Changing a minibinder against Apoptosis inhibitor 5

A phenylalanine on a helical face of Apoptosis inhibitor 5 is the landmark of this site. Leucines and isoleucines extend the nonpolar surface around its ring, with polar and charged side chains alongside.

The target sequence is: MAATVEELYRNYGILADAKEDLSKHKEAYQVILDGVKGGPKEKRLAAQFIPKFFSSFPELADAAINAQLDLCEDEDVSIRRQAIKELPRFASGENLPRVADILTQLLQTDDSAEFNQVNTALISIFKIDAKGTLGGLFSQILQGEDVVRERAIKFLSSKLKTMPEDIMTKEALDCINCFFLRGVLCDFIGV

The 64-residue starting minibinder is: MKEIIEILKYLIDKNPERFADAFIETMEEPIKFVGGDEEFRKKVREYFTEHKDDVVEMFKELLQ

Co-folded model of the target and the binder:
Amino acid sequence: MAATVEELYRNYGILADAKEDLSKHKEAYQVILDGVKGGPKEKRLAAQFIPKFFSSFPELADAAINAQLDLCEDEDVSIRRQAIKELPRFASGENLPRVADILTQLLQTDDSAEFNQVNTALISIFKIDAKGTLGGLFSQILQGEDVVRERAIKFLSSKLKTMPEDIMTKEALDCINCFFLRGVLCDFIGV
Amino acid sequence: MKEIIEILKYLIDKNPERFADAFIETMEEPIKFVGGDEEFRKKVREYFTEHKDDVVEMFKELLQ
């Protein structure tokens, strides 16, 4: 169900005014998610409103991420850039590997500004949770399309050495060692 | 291929002992390799630490 600009602002106002009662206004957030089905004006508002209240509606996390992903794949480059810019705000807890997987898939873009935004977003969530981000990257390296795989590998080869030791912890190194060796050795031994 | 070798060099240089442990664990799972006593593990860690260039060359051959 599509929402109009007027409906998006009305429901944004409900959420912005709710304070400690925010989680009780699930229906207002659902209207905001419907903005991704509207025209360009609605999509631009949705791209900003969906991330702002995301943390308050964990039961709608999948729906919200799906809605933002639709905007990340919009035909309008200005809408895509706005939506991609906000993706790190979805990268909390168990959602972070999925956001990393989405960002990794978006590396296939032909737009240089969009590509830079995707790289910046990947770096930012890498610094939040290296293990989760590596999971998303290796999902595409092991099972993704050729273009995405190639670009994910290039991202890692260029960025790993720039990450300080408080980001590249022993746990993160164990994770990337495991993913890397499984990819290399299983392909050569057990493919 | 160049990028994969860069990642490999990074992982070995960063912490060769943990890379060696991951290598052993990877070999144990898919081929049921039974070589996990502490003395064997120590020797693998020492080799990966002291012979990094040889280890890189070995993986280069596997990747081709």

In the starting model, the binder's first helix covers that phenylalanine, target Phe180, with Ile4, Ile7, Leu8 and Leu11. Its second helix runs along target Asn177, Leu181 and Leu185, with salt bridges from binder Arg18 to target Asp174 and from binder Glu29 to target Arg182. All structures here are predicted, and every effect on binding is a computed judgment of the modelled interface, with nothing measured. Each candidate is made by changing the running best, initially the starting binder, and is compared with it.

The first candidate, A22S, is strongly disfavored by the calculation. Binder Ala22, in helix 2, rests against target Asn177, and with serine the model finds no reliable placement for the binder. Serine is more polar and less inclined to form a helix, which may matter at this close contact.

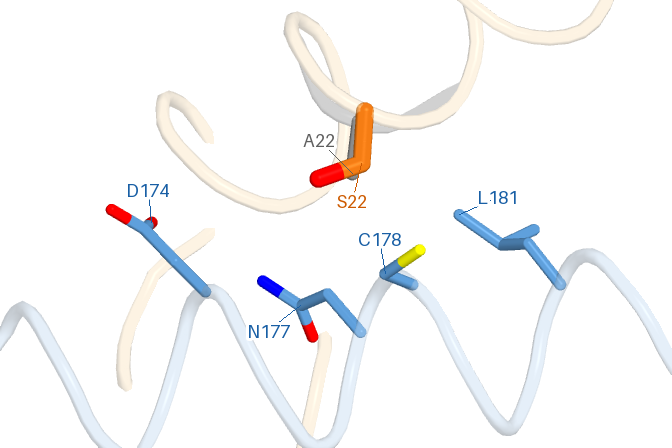
A22S laid onto the earlier design's pose near target Asp174, Asn177, Cys178 and Leu181, with the old side chain gray, the new one orange and target residues blue. The close-ups each come from a single predicted structure, whose polar contacts are dashed; the discussion ignores those that don't recur across predictions.

E25N is predicted to strengthen binding and becomes the running best. Neither glutamate nor asparagine at this helix 2 position keeps a consistent contact with the target. The change removes a negative charge, but the contacts do not explain the gain.

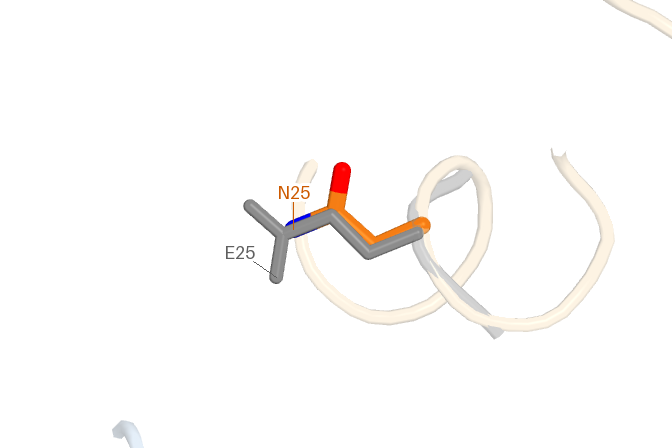
E25N, with no target residue close enough to be drawn.

I4A ranks far lower and is dropped. Binder Ile4, near the start of helix 1, lies against target Ile153 and Phe180, while the alanine version cannot be docked with confidence. A methyl group is probably too short to cover these nonpolar side chains.

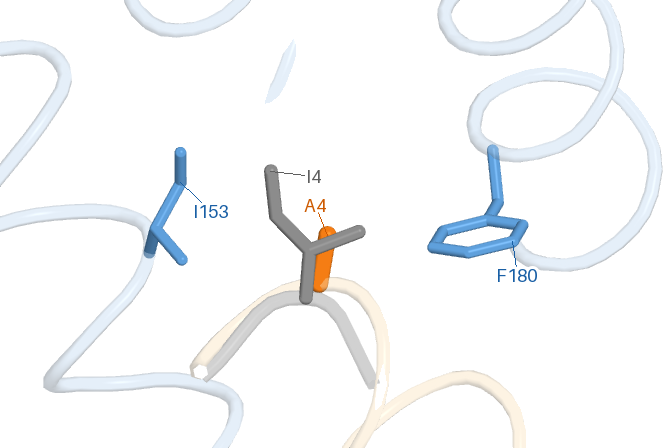
I4A laid onto the earlier design's pose, beside target Ile153 and Phe180.

With I4V + E6Q + F59M, predicted binding is greatly reduced. In the running best, binder Ile4 meets target Ile153 and Phe180, binder Glu6 grazes target Ser157 and Lys161, and binder Phe59 reaches from helix 4 to target Leu181 and Val184. The candidate has no dependable bound arrangement. Lost nonpolar packing is a plausible cause, though no single change can be blamed.

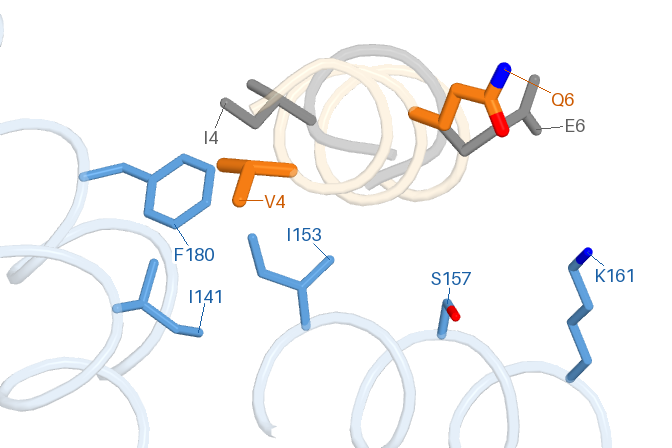
I4V and E6Q, with target Ile153, Ser157, Lys161 and Phe180.

A22S, now on the design carrying Asn25, gives a poorer predicted binder. This time binder Ser22 keeps alanine's contact with target Asn177 and adds a hydrogen bond to it. That bond may not repay the cost of taking a hydroxyl out of water, so a new hydrogen bond alone is weak evidence of progress.

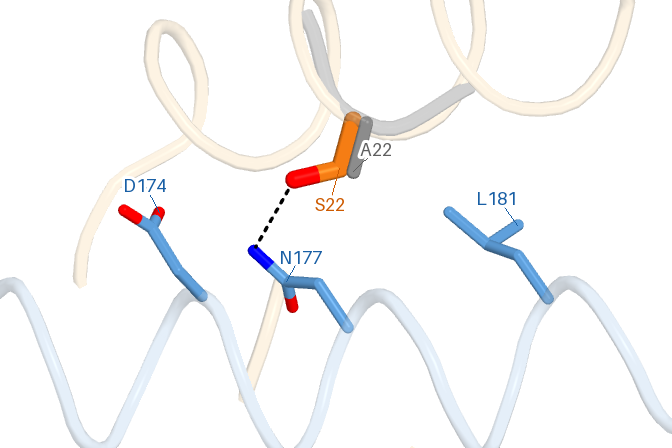
A22S beside target Asp174, Asn177 and Leu181.

K9R + T26V + P30Q is strongly favored by the calculation, and all three changes are carried forward. In helix 2, binder Thr26 touches target Leu181 and Leu185, and valine keeps both while adding Cys178 and Arg182. It has threonine's branched shape with a methyl in place of the hydroxyl, which should suit the leucines. Binder Gln30 reaches target Ile189, where proline has no lasting contact, while binder position 9 stays off the target either way. Helix 1 contacts also shift, with binder Leu11 trading target Phe180 for Leu173 and Asn177. The gain belongs to the set, since no change is tested alone.

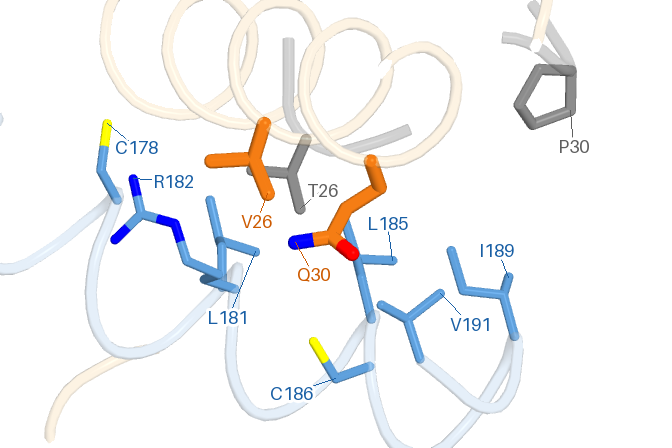
T26V and P30Q, with target Cys178, Leu181, Arg182, Leu185 and Ile189.

E3D leaves predicted binding about unchanged, so the binder keeps Glu3. This helix 1 glutamate lies against target Ile153 and Lys154, whereas the shorter aspartate reaches only Ile153. The lysine contact seems to contribute little, at least while the negative charge is retained.

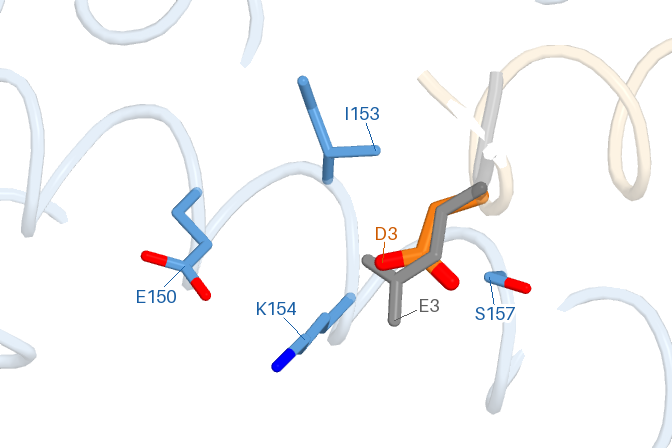
E3D near target Glu150, Ile153, Lys154 and Ser157.

Y10W ranks higher and becomes the running best. Binder Tyr10, in helix 1, sits against target Leu160 and Lys161 and hydrogen bonds to the Leu160 backbone. Tryptophan gives up that bond but keeps both neighbors and extends to target Met168 and Leu173. Broader nonpolar coverage by the larger ring probably outweighs the lost bond. Other contacts adjust too, with binder Ile7 moving from target Leu160 to Leu156 and binder Phe23 gaining target Leu181.

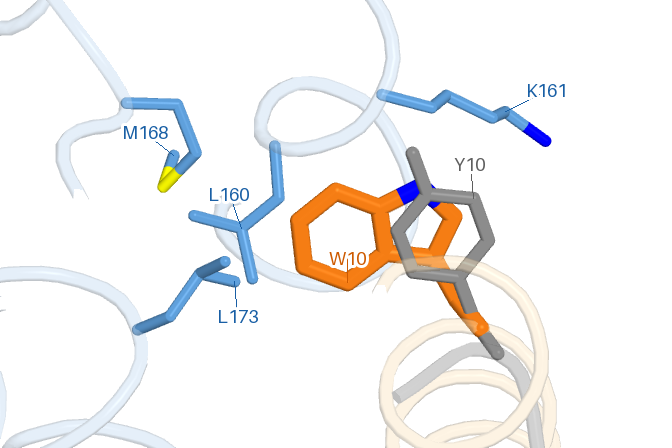
Y10W among target Leu160, Lys161, Met168 and Leu173.

K14R + N15L + F23M is predicted to weaken binding greatly. At the end of binder helix 1, Arg14 loses the lysine's contact with target Leu173, while Leu15 in the following loop settles against that residue, which asparagine only brushes. Binder Phe23 covers target Leu181 and Leu185, but methionine hardly reaches Leu181. Binder Trp10 also loses target Met168. The missing aromatic ring is a reasonable suspect, although F23M is not isolated.

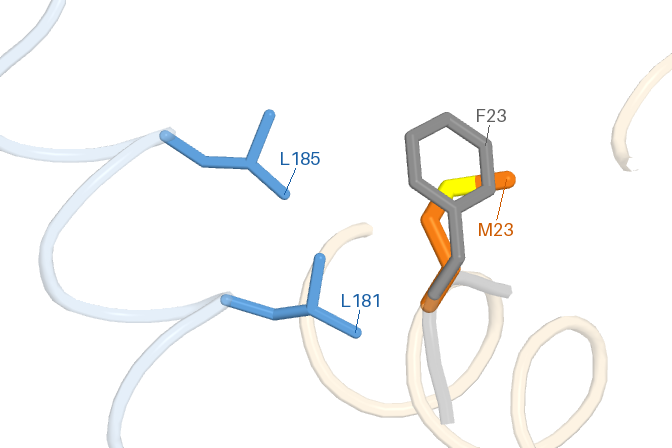
F23M beside target Leu181 and Leu185.

F19M makes a much poorer predicted binder. Both side chains at this helix 2 position touch target Leu181, but with methionine, binder Phe23 loses its own contact with that leucine. Binder Leu8 gains target Phe180 without making up the difference. The rigid ring may help support the packing around it in a way that a flexible chain cannot.

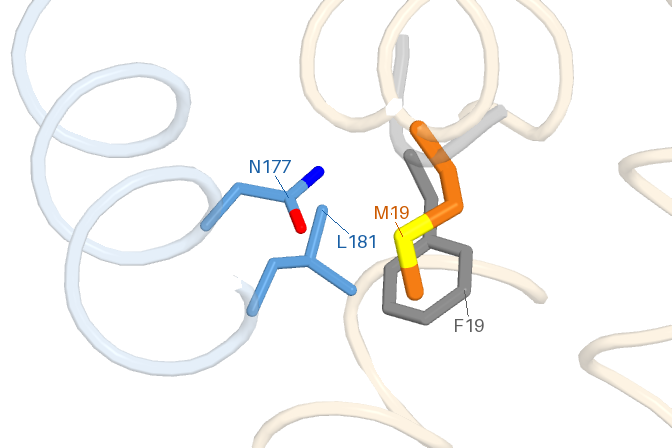
F19M beside target Asn177 and Leu181.

The calculation strongly disfavors I7H + R18L + V26W, and no trustworthy complex emerges. Histidine brings a polar ring to where binder Ile7 meets target Leu156, Ser157 and Phe180. Leucine cannot form the salt bridge from binder Arg18 to target Asp174. Tryptophan is far bulkier than binder Val26, which fits among target Cys178, Leu181, Arg182 and Leu185. Any or all of these could be responsible.

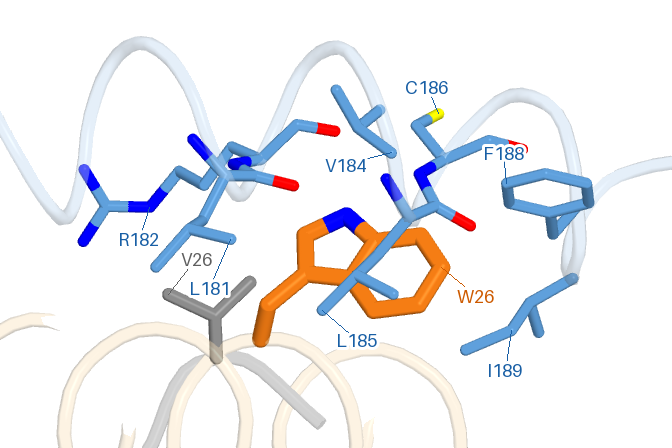
V26W laid onto the earlier design's pose, with target Leu181, Arg182, Leu185 and Ile189.

For K14R alone, predicted binding is essentially unchanged, and the binder keeps Lys14. Here arginine retains the lysine's contact with target Leu173 and adds Glu165, while binder Trp10 loses target Met168. This suggests that the earlier loss with K14R + N15L + F23M comes from the other changes or from their combination.

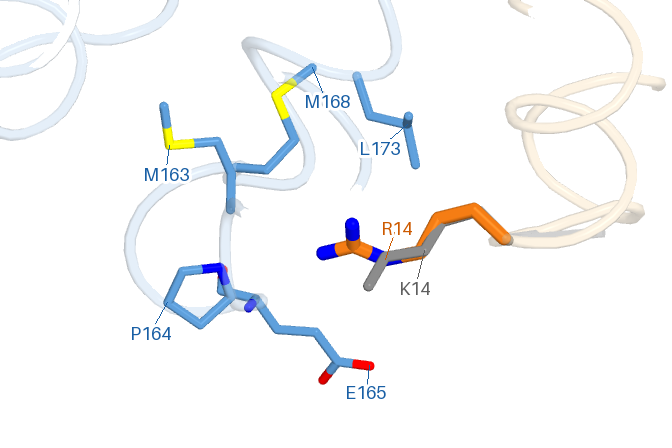
K14R near target Glu165, Met168 and Leu173.

A22I ranks lower. Where binder Ala22 touches only target Asn177, isoleucine also meets Asp174, Cys178 and Leu181. Elsewhere, binder Trp10 loses target Met168 and binder Arg18 loses target Lys170, so the extra bulk may shift how the binder sits. Together with the serine results, this points to a preference for a small, nonpolar, helix-forming residue.

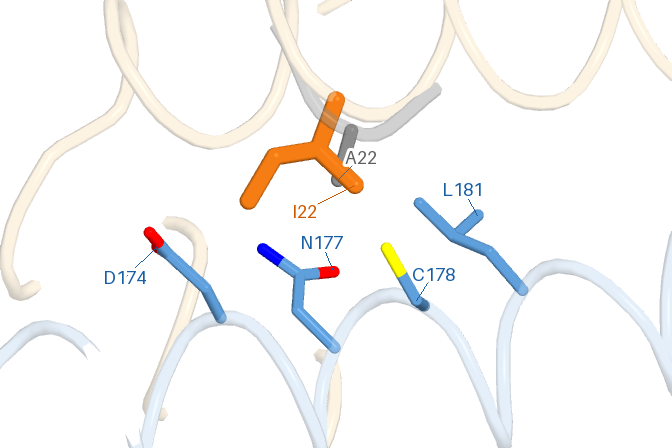
A22I among target Asp174, Asn177, Cys178 and Leu181.

F19L sharply reduces predicted binding. Binder Leu19 keeps the contact with target Leu181 and adds Asn177, yet binder Phe23 again comes away from Leu181. Leucine and methionine are both nonpolar and show the same loss, which suggests that the ring's size and flat shape matter here.

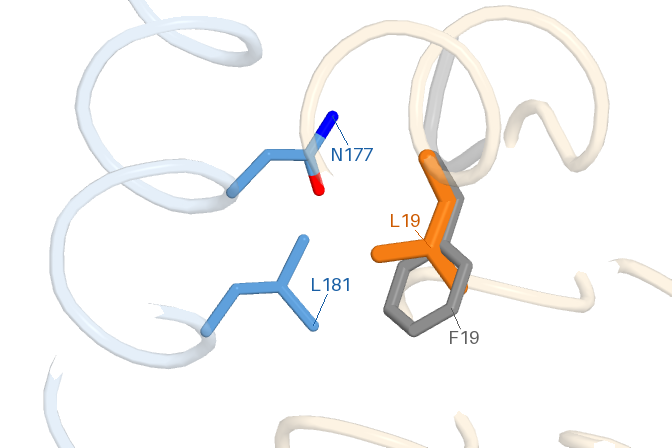
F19L beside target Asn177 and Leu181.

L11A ranks about level with the running best and is not adopted. Binder Leu11, in helix 1, rests on target Ile176 and Asn177, while alanine only skims Leu173 and Asn177. Neighbors appear to compensate, as binder Leu8, Trp10 and Phe19 gain target Phe180, Ile176 and Asn177, respectively. A residue can evidently sit in the interface without being essential to the prediction.

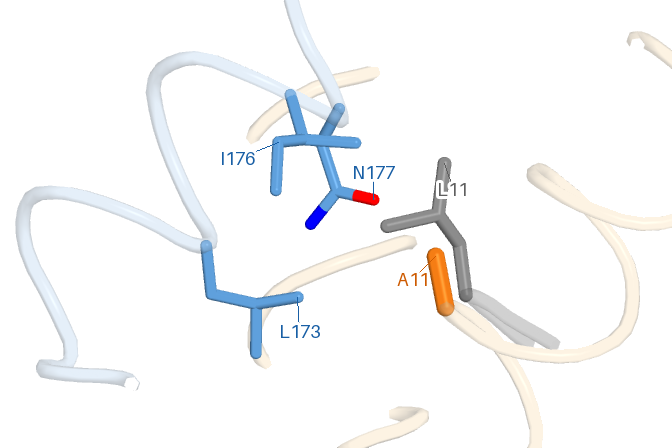
L11A near target Leu173, Ile176 and Asn177.

V26A is disfavored by the calculation. Alanine still touches target Leu181 and Arg182 but loses the valine's contacts with Cys178 and Leu185. It probably leaves unfilled the space that valine's branches occupy.

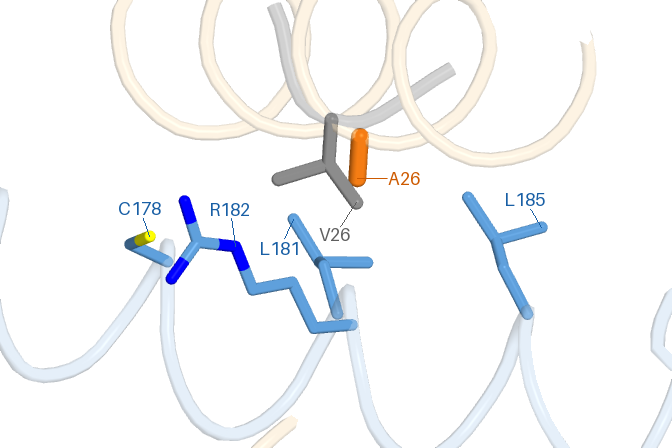
V26A among target Cys178, Leu181, Arg182 and Leu185.

W10D is predicted to weaken binding severely. Binder Trp10 spans target Leu160, Lys161, Met168 and Leu173, and with aspartate the binder's placement becomes uncertain. Despite the nearby lysine, a short charged side chain is likely a poor match for this mostly nonpolar patch.

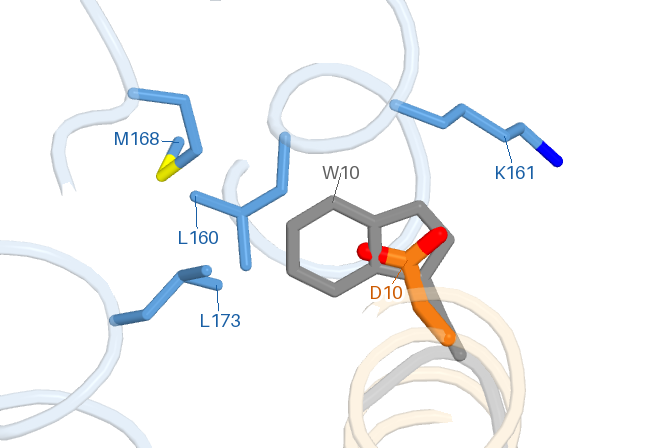
W10D laid onto the earlier design's pose, with target Leu160, Lys161, Met168 and Leu173.

The best design overall carries K9R + Y10W + E25N + T26V + P30Q. It ranks far higher than the start, and its interface is predicted with confidence.

Its sequence is: MKEIIEILRWLIDKNPERFADAFINVMEEQIKFVGGDEEFRKKVREYFTEHKDDVVEMFKELLQ

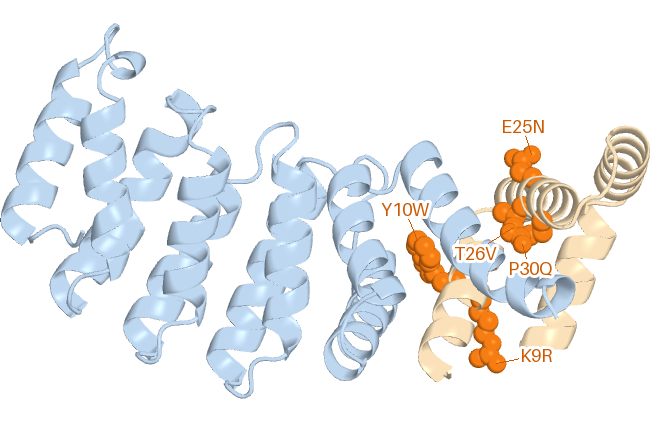
The whole final complex, with the target pale blue, the binder pale orange and the side chains that differ from the start as orange spheres.

Against this target, the predictions favor two main contact helices with nonpolar side chains sized to their sites. On binder helix 1, that means isoleucine at position 4 against target Ile153 and Phe180, and a large aromatic at position 10, preferably tryptophan, across target Leu160, Met168 and Leu173. On binder helix 2, they favor phenylalanine at 19 against target Leu181, alanine at 22 against target Asn177, and valine at 26 between target Cys178 and Leu185.

Binder Ile7, Arg18, Phe23 and Phe59 also look worth keeping, though they are changed only in combinations, and the salt bridge from binder Glu29 to target Arg182 is untested. Binder Asn25 is favored for no visible reason, and Arg9 and Gln30 are supported only together with Val26. Binder positions 3, 11 and 14 tolerate the single changes tried. The predictions argue against shrinking binder position 4 or 26 to alanine, placing aspartate at 10, replacing the ring at 19 with leucine or methionine, and adding a hydroxyl or bulk at 22, even when doing so creates new contacts.